A nanobody against a Phormidesmis DUF2442 protein

A tryptophan, ringed by binder side chains, is the landmark of this site on the DUF2442 domain-containing protein from Phormidesmis. The binder is a 122-residue nanobody. All structures and binding effects described here are predictions rather than measurements.

Target sequence: MLATKPITTLIESVSYEAKGRCFEISLDNGSKLLVPVDLLVMELWEDGQLKAVPRPTDAQLSTVQVWSGGRSIDIDCIKQNFGLEQLLRAVAS

Starting binder: QVQLVESGGGLVQAGGSLRLSCAASGRTSGIIAMGWFRQAPGKERDIVAAIIIGSIYPYYADSVKGRFTISRDNAKNTVYLQMNSLKPEDTAVYYCNAVVRTPDGSSRYDSWGQGTQVTVSS

A model of the two together, with the target as the first chain:
């Protein structure tokens, strides 16, 4: 799926699916991507150290939006942003 | 191993500006986060500003918000600290830091530069 060149496919939409605790991402090439939240590393700086974000609630995760013209998804309330390459790498591992 | 080289320190008058640079080399693919810390004489090393690689949410200590800006050049594995409206209390040795994933991915370690002196005179 991934080539040696930058990804040219863009994210068309994203939604949070609470039942499976995953993001459902539709790409502009017609593909869909399901990303379990637990595969994503969510961290913030606290007290001079890089620490895990407290387990995000369904309400927080439901605020996810497409960002940067479709290059990423963003969850502003927990200051998390994931590019499409990161999302693809997370599910491919 | 990751090597970090800082530059851009010096002597400046209060109200002035400086721009620090930190170039990373070696196993840079393992870098998770980069940032700037500072240590004044007789004080502990404190975080100034930091970014997580790939994130759009930089972190700033309260004492520097609105005056300092951290940025990163992805192509060069280089982070910058633009320091504006400098005050005598900003006088310190500034250290570049990288949080680095081990090759097997099981743990993390900090890599540090040797530091660059910033002196702000009144």
């Amino acid at each position: 799926m991934l080539a040696t060149k930058p990804i040219t496919t863009l994210i068309e939409s994203v939604s949070y699916e609470a039942k499976g605790r995953c993001f459902e991402i539709s790409l502009d090439n017609g593909s869909k991507l399901l990303v379990p939240v637990d595969l994503l590393v969510m961290e913030l700086w606290e007290d001079g150290q890089l620490k895990a974000v407290p387990r995000p609630t369904d309400a927080q995760l439901s605020t996810v939006q497409v960002w940067s013209g479709g290059r990423s998804i963003d969850i502003d309330c927990i200051k998390q942003n994931f590019g499409l390459e990161q999302l693809l790498r997370a599910v491919a591992s | 191993q990751v090597q970090l080289v800082e530059s851009g320190g010096g002597l400046v008058q209060a109200g002035g500006s400086l721009r620090l640079s930190c170039a990373a080399s070696g196993r840079t693919s393992g870098i998770i986060a980069m940032g700037w810390f500072r240590q004044a004489p007789g004080k502990e090393r404190d975080i100034v500003a930091a970014i997580i690689i790939g994130s759009i949410y930089p972190y700033y200590a309260d004492s520097v918000k609105g005056r300092f800006t951290i940025s990163r050049d992805n192509a060069k594995n280089t982070v910058y600290l633009q320091m504006n409206s400098l005050k005598p209390e900003d006088t310190a040795v500034y250290y570049c830091n990288a949080v680095v994933r081990t090759p097997d991915g099981s743990s993390r370690y900090d890599s540090w530069g040797q530091g660059t002196q910033v002196t702000v005179s009144s």

Numbering is sequential along each chain, not an antibody scheme. The tryptophan, target W45, lies on a strand with E43 and L44, close to L50. A more polar part of the target includes D74, D76, K79, Q80 and N81. Each step makes substitutions in the incumbent, the best binder so far, which stays unless bettered.

1. Y59E replaces a CDR2 tyrosine that rests against target W45. The binder is now predicted to bind less readily. Glutamate still reaches W45, but a charged carboxylate is probably a poor neighbour for the indole ring.

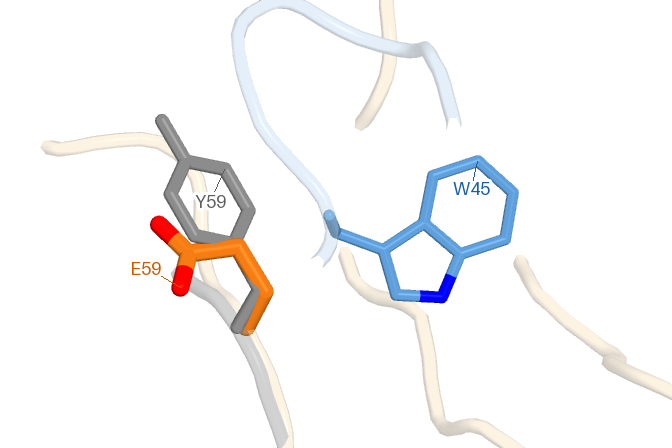
Y59E beside target W45, with the old side chain gray, the new one orange and target residues blue. Each close-up shows one of several predicted models, with close polar atoms joined by dashes; only those that persist from model to model count as bonds in the text.

2. A33G removes a CDR1 methyl group that contacts target W45. In this binder it improves predicted binding and is carried forward. Glycine only grazes W45, but binder I51 gains a backbone hydrogen bond to it, and framework F37 meets target G48. Losing the methyl may let the surfaces settle closer.

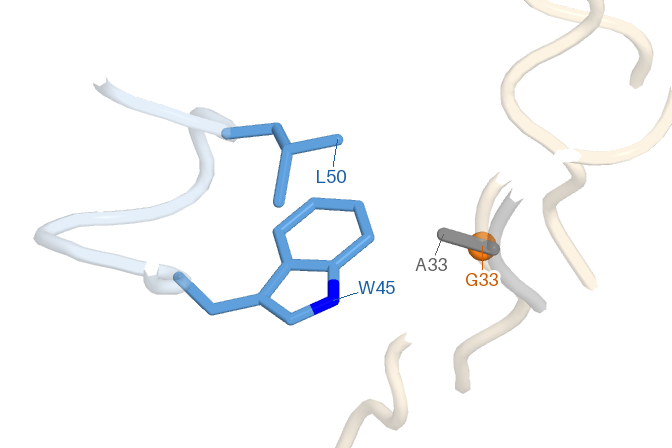
A33G with target W45 and L50.

3. G33L/I51T/Y57S/R108N changes two neighbours of target W45, the CDR2 tyrosine hydrogen-bonded to target D74 and D76, and the CDR3 arginine salt-bridged to target E43. Relative to the incumbent, computed binding deteriorates sharply. No reliable complex emerges, and with several anchors altered, the loss cannot be assigned to one.

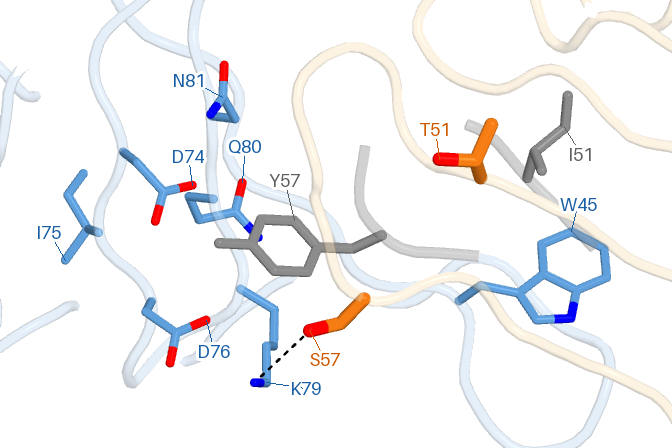
Y57S and I51T with target W45, D74, D76 and K79 to N81.

4. I32S/G33A/R108E alters the CDR1 contact with target L50, restores the methyl beside target W45 and reverses the charge facing target E43. The set hurts predicted binding badly, leaving the binder's placement uncertain. Repulsion between the glutamates is a plausible contributor.

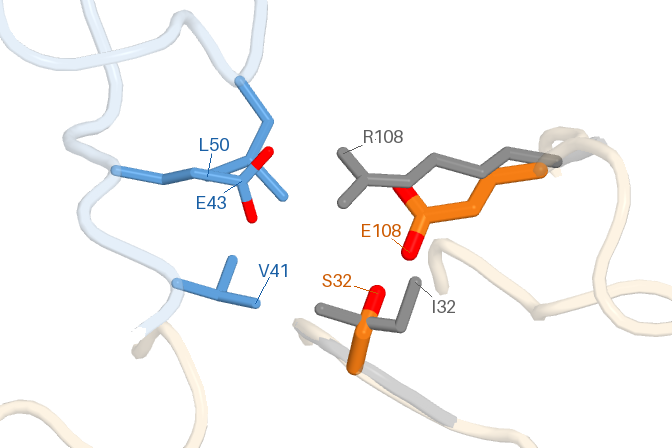
R108E and I32S, overlaid on the earlier pose, with target V41, E43 and L50.

5. I32A/S55N/Y59M changes the isoleucine against target L50, a CDR2 serine with no stable contact, and the tyrosine on target W45. With these, affinity is expected to rise, and the variant becomes the incumbent. Binder N55 hydrogen-bonds to the backbone of target K79 and N81, while M59 stays on the tryptophan. Binder A32 nearly releases target L50, which CDR3 V99 now meets. The amide's longer reach may explain the gain, though it is not tested alone.

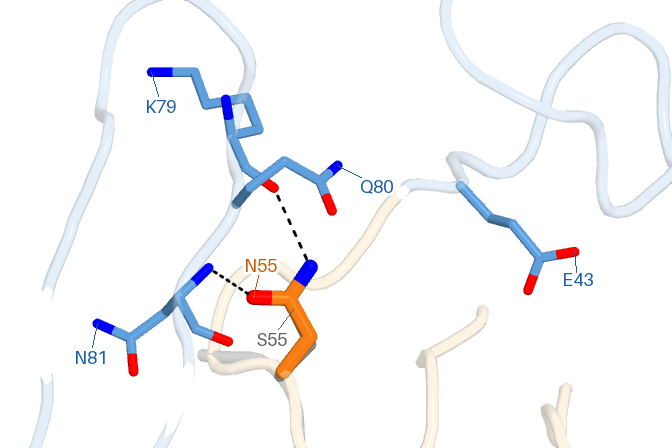
S55N with target E43, K79, Q80 and N81.

6. Y57E replaces the tyrosine that bonds to target D74 and D76 and lies along K79 and Q80. The variant is predicted to associate far less readily, with no dependable binding geometry. Glutamate probably both forfeits the ring's packing and repels the aspartates.

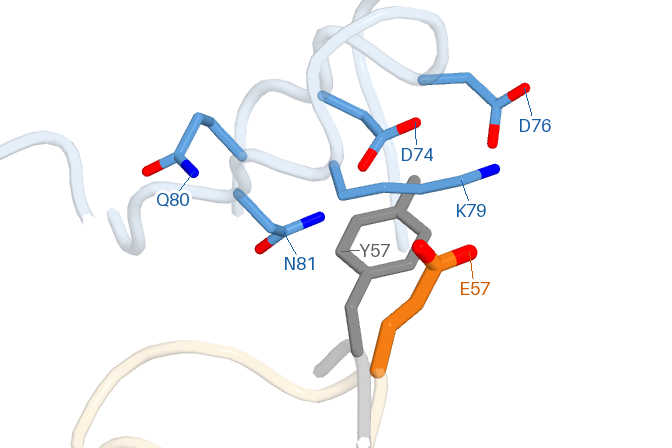
Y57E, overlaid on the earlier pose, with target D74, D76 and K79 to N81.

7. N55K exchanges the asparagine bonded to the backbone of target K79 and N81. The modelled binder now binds much less readily and finds no clear position. Lysine is longer and cannot both donate and accept hydrogen bonds, so it likely cannot pair with the backbone as an amide does.

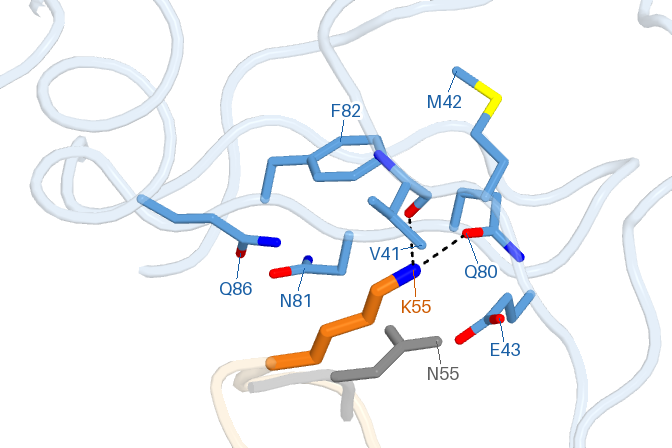
N55K with target E43, Q80, N81 and Q86.

8. A32L/G33A/V99I/G105S enlarges three residues at or near target W45 and L50, plus a CDR3 glycine with no lasting contact. Together they greatly impair predicted binding. Binder A33 contacts the tryptophan and I99 keeps both partners, while L32 and S105 engage nothing consistently. Crowding is possible, but the contacts do not explain so large a loss.

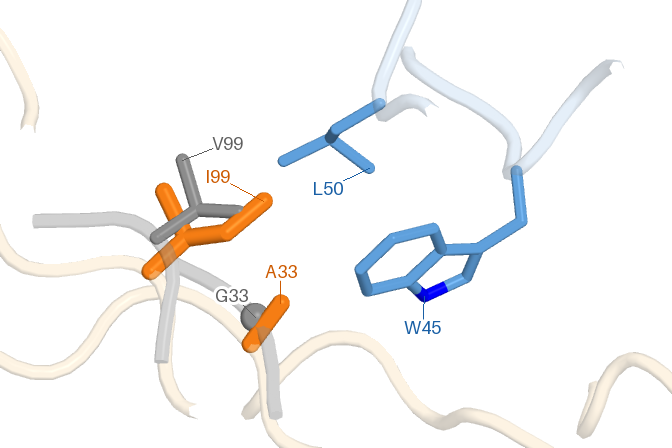
V99I and G33A with target W45 and L50.

9. A32I/N55T/Y57K/N97E changes both CDR2 side chains bonded to the target's polar patch, along with light contacts to target L50 and W45 from positions 32 and 97. Computed binding deteriorates steeply, and no trustworthy complex forms. Lysine might seem to suit the target aspartates, but any attraction fails to offset the combined changes.

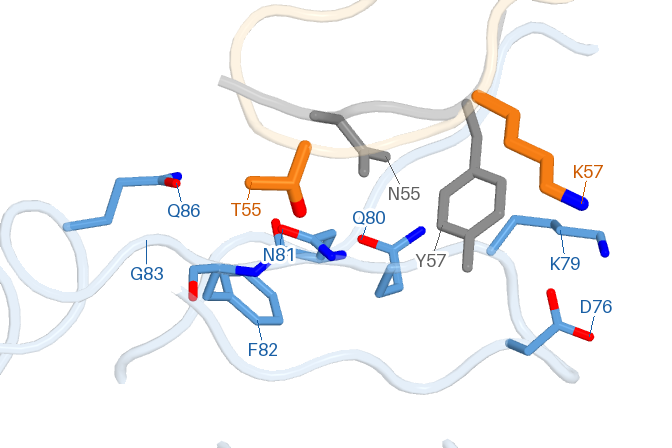
Y57K and N55T, overlaid on the earlier pose, with target D76 and K79 to N81.

10. M59Y/R108H/D110N returns tyrosine to target W45, replaces the arginine paired with target E43, and neutralizes a CDR3 aspartate lacking a steady partner. The set looks about neutral for predicted binding and is not kept. Binder Y59 lies on the tryptophan, H108 only brushes target E43 and L50, and N110 stays unengaged. The salt bridge may be dispensable here, or the other substitutions may compensate.

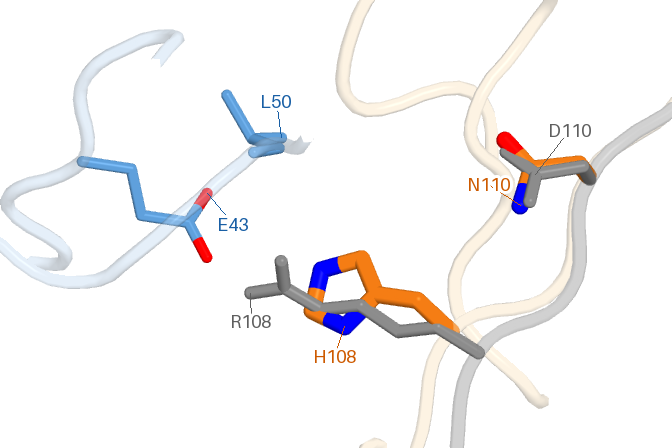
R108H and D110N with target E43 and L50.

11. M59Y/N97M/S107G/D110N repeats two of those substitutions, keeps the arginine, and changes a CDR3 asparagine skimming target W45 and a serine with no regular contact. Affinity is expected to rise, and all four are carried forward. Binder M97 and Y59 both press against the tryptophan, while G107 and N110 make no steady contact. Better nonpolar cover of the indole is a likely reason, though loop effects may contribute.

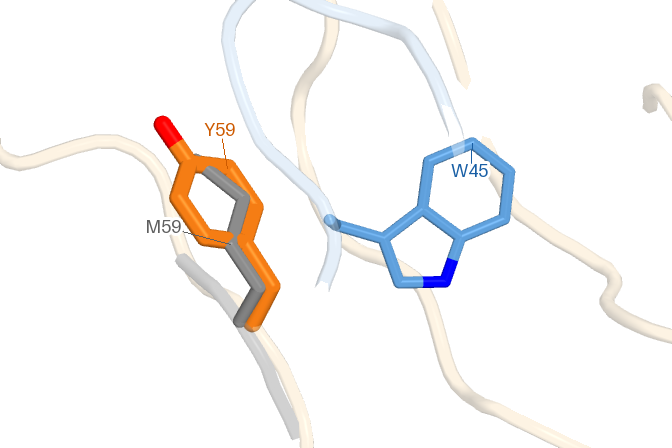
M59Y with target W45.

12. I51R/N55T/I56L/Y59R alters CDR2, where positions 51 and 59 meet target W45, 55 bonds to the target backbone, and 56 lies against target W67 and N81. The variant is computed to associate far less readily, with no settled placement. Two arginines near the tryptophan and the missing amide are all plausible causes.

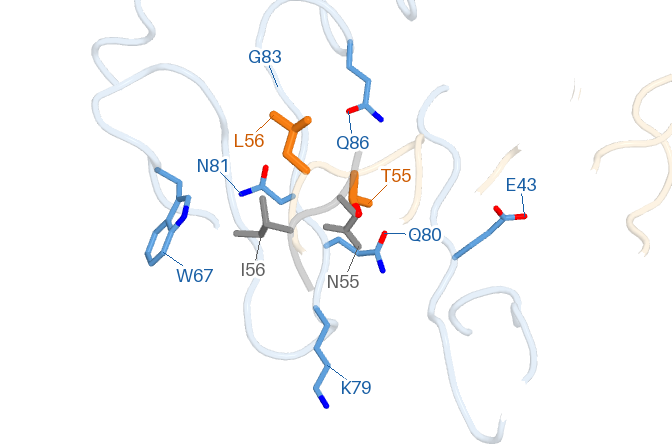
I56L and N55T with target W67 and K79 to N81.

13. I52R replaces the CDR2 isoleucine nestled among target E43, L44, W45 and L50. The binder is now predicted to bind far less readily. Arginine hydrogen-bonds to target Q80 and the backbone of V41 and E43, but gives up L44 and W45, and binder V99 loses target L50. The new bonds apparently cannot repay the lost hydrophobic fit.

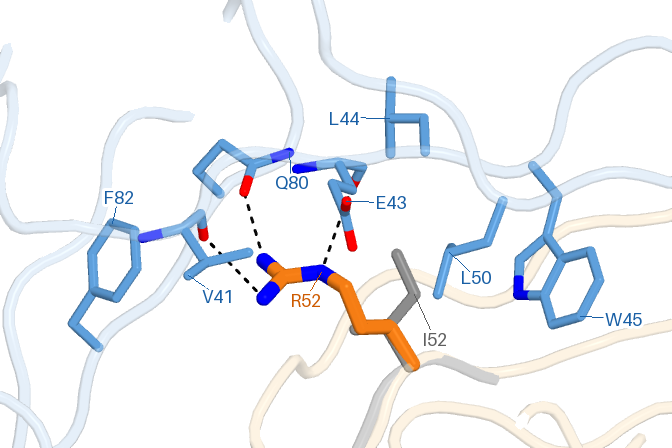
I52R with target V41, E43, L44, W45, L50 and Q80.

14. A32G/G33D/I52L/Y57S changes the small CDR1 residues near target L50 and W45, that same isoleucine, and the tyrosine at the target aspartates. Introduced together, they severely impair modelled binding, and the complex is unresolved. Charge beside the indole and loss of the tyrosine could each contribute, so leucine's own effect is unknown.

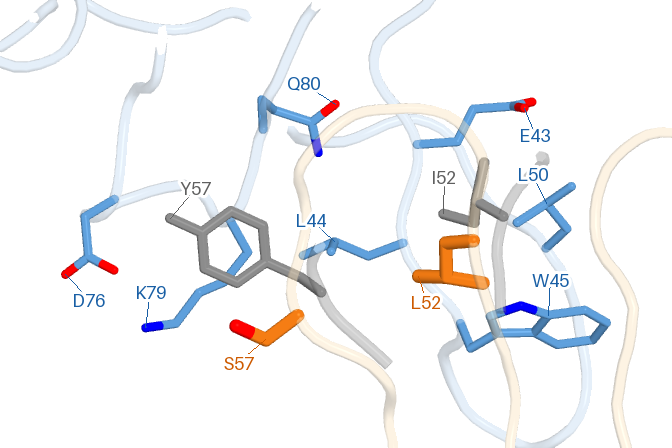
Y57S and I52L, overlaid on the earlier pose, with target E43, W45, L50, D76 and K79.

15. I51Y changes a CDR2 residue that engages target W45 through a backbone hydrogen bond. Against the incumbent, predicted binding deteriorates greatly. The bond survives, so the contacts offer no explanation. The larger ring may disturb the nanobody's own packing.

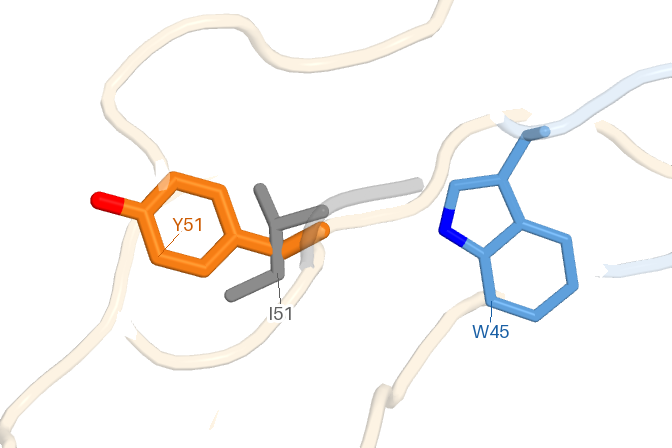
I51Y with target W45.

16. G33R/G54V/Y57G adds side chains to glycines bordering target W45 and L50, and N81 and Q86, respectively, and removes the tyrosine at the target aspartates. This hurts computed binding heavily, with no credible arrangement of the pair. Added bulk and the missing ring may both matter.

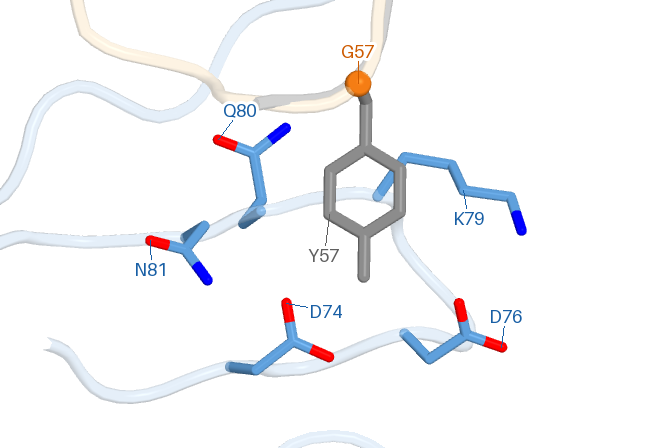
Y57G, overlaid on the earlier pose, with target D74, D76 and K79 to N81.

17. G33A/N55K/M97N/S106Y alters two neighbours of target W45, the asparagine bonded to the target backbone, and an unengaged CDR3 serine. Expected affinity falls a long way, and the binding mode is uncertain. N55K alone is very costly in step 7 and may suffice here.

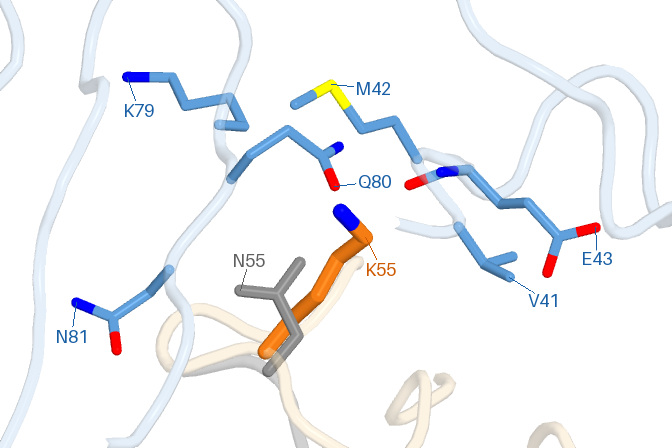
N55K, overlaid on the earlier pose, with target E43 and K79 to N81.

18. R108Y replaces the arginine salt-bridged to target E43. The variant is predicted to associate less readily than the incumbent. Tyrosine hardly reaches E43, suggesting that the charge pair helps, although step 10 shows that its loss can be tolerated alongside other substitutions.

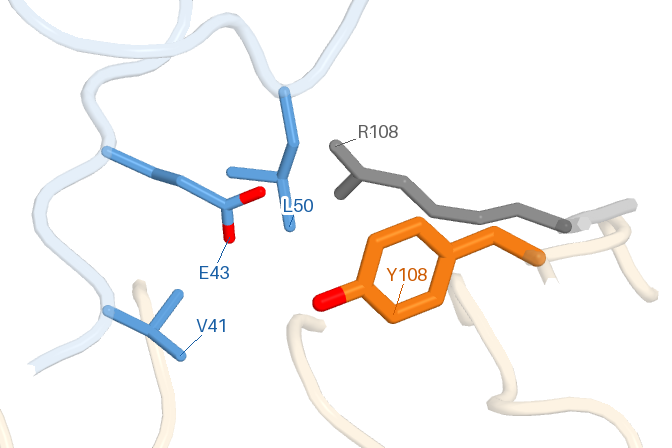
R108Y with target V41, E43 and L50.

19. G33S/I51V/G54F changes the glycine near target W45, the isoleucine whose backbone bonds to it, and the glycine near target N81 and Q86. The modelled binder now binds less readily. Binder S33 hydrogen-bonds to the tryptophan and F54 leans on target Q86, but V51 loses the backbone bond, N55 loses its bond to target N81, and F37 shifts from target G48 to W45. The new contacts seem to come at the cost of the earlier seating.

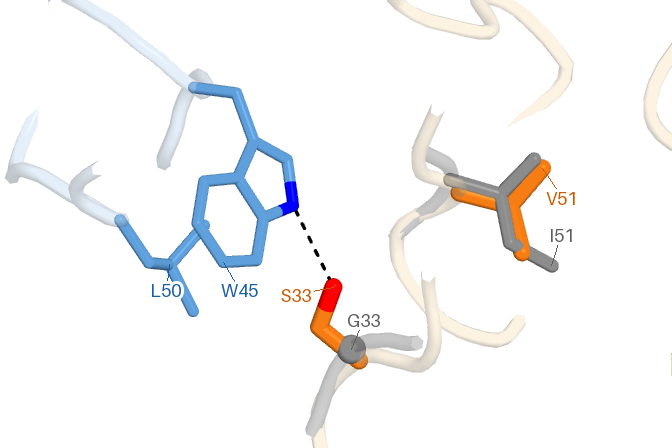
G33S and I51V with target W45 and L50.

The best design is that of step 11, which differs from the start by I32A/A33G/S55N/N97M/S107G/D110N. It is predicted to bind far better than the starting binder, through a confidently modelled interface.

Final binder: QVQLVESGGGLVQAGGSLRLSCAASGRTSGIAGMGWFRQAPGKERDIVAAIIIGNIYPYYADSVKGRFTISRDNAKNTVYLQMNSLKPEDTAVYYCMAVVRTPDGSGRYNSWGQGTQVTVSS

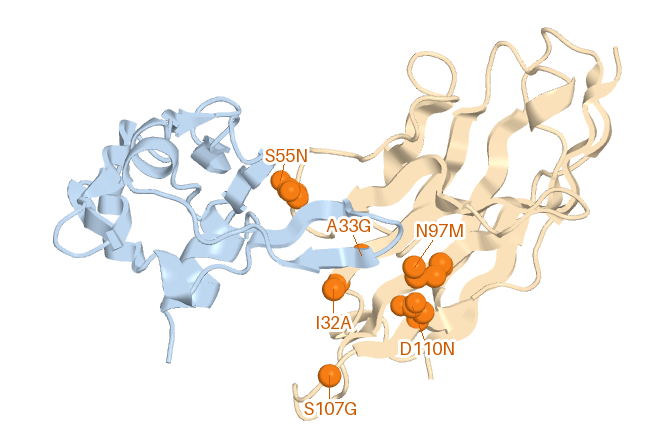
The final complex, target pale blue and binder pale orange, with side chains that differ from the start as orange spheres.

The predictions favor a largely nonpolar enclosure for target W45, built from binder I47, A50, I52, Y59, M97 and V99, with a backbone hydrogen bond from I51. Glycine does best at binder position 33, and isoleucine at 51 and 52. Position 59 appears to accept methionine as well as tyrosine.

On the polar side, they favor binder Y57, which combines ring packing with hydrogen bonds to target D74 and D76, and a short amide at 55 for the backbone of target K79 and N81. Binder I56 covers target W67, and arginine at 108 is the preferred partner for target E43, though it seems less critical than Y57 or N55.

They disfavor charge around the tryptophan, added bulk at binder positions 33 and 51, lysine at 55 and an acid facing the target aspartates. Extra hydrogen bonds bring no predicted benefit in the variants where they displace existing packing or backbone bonds.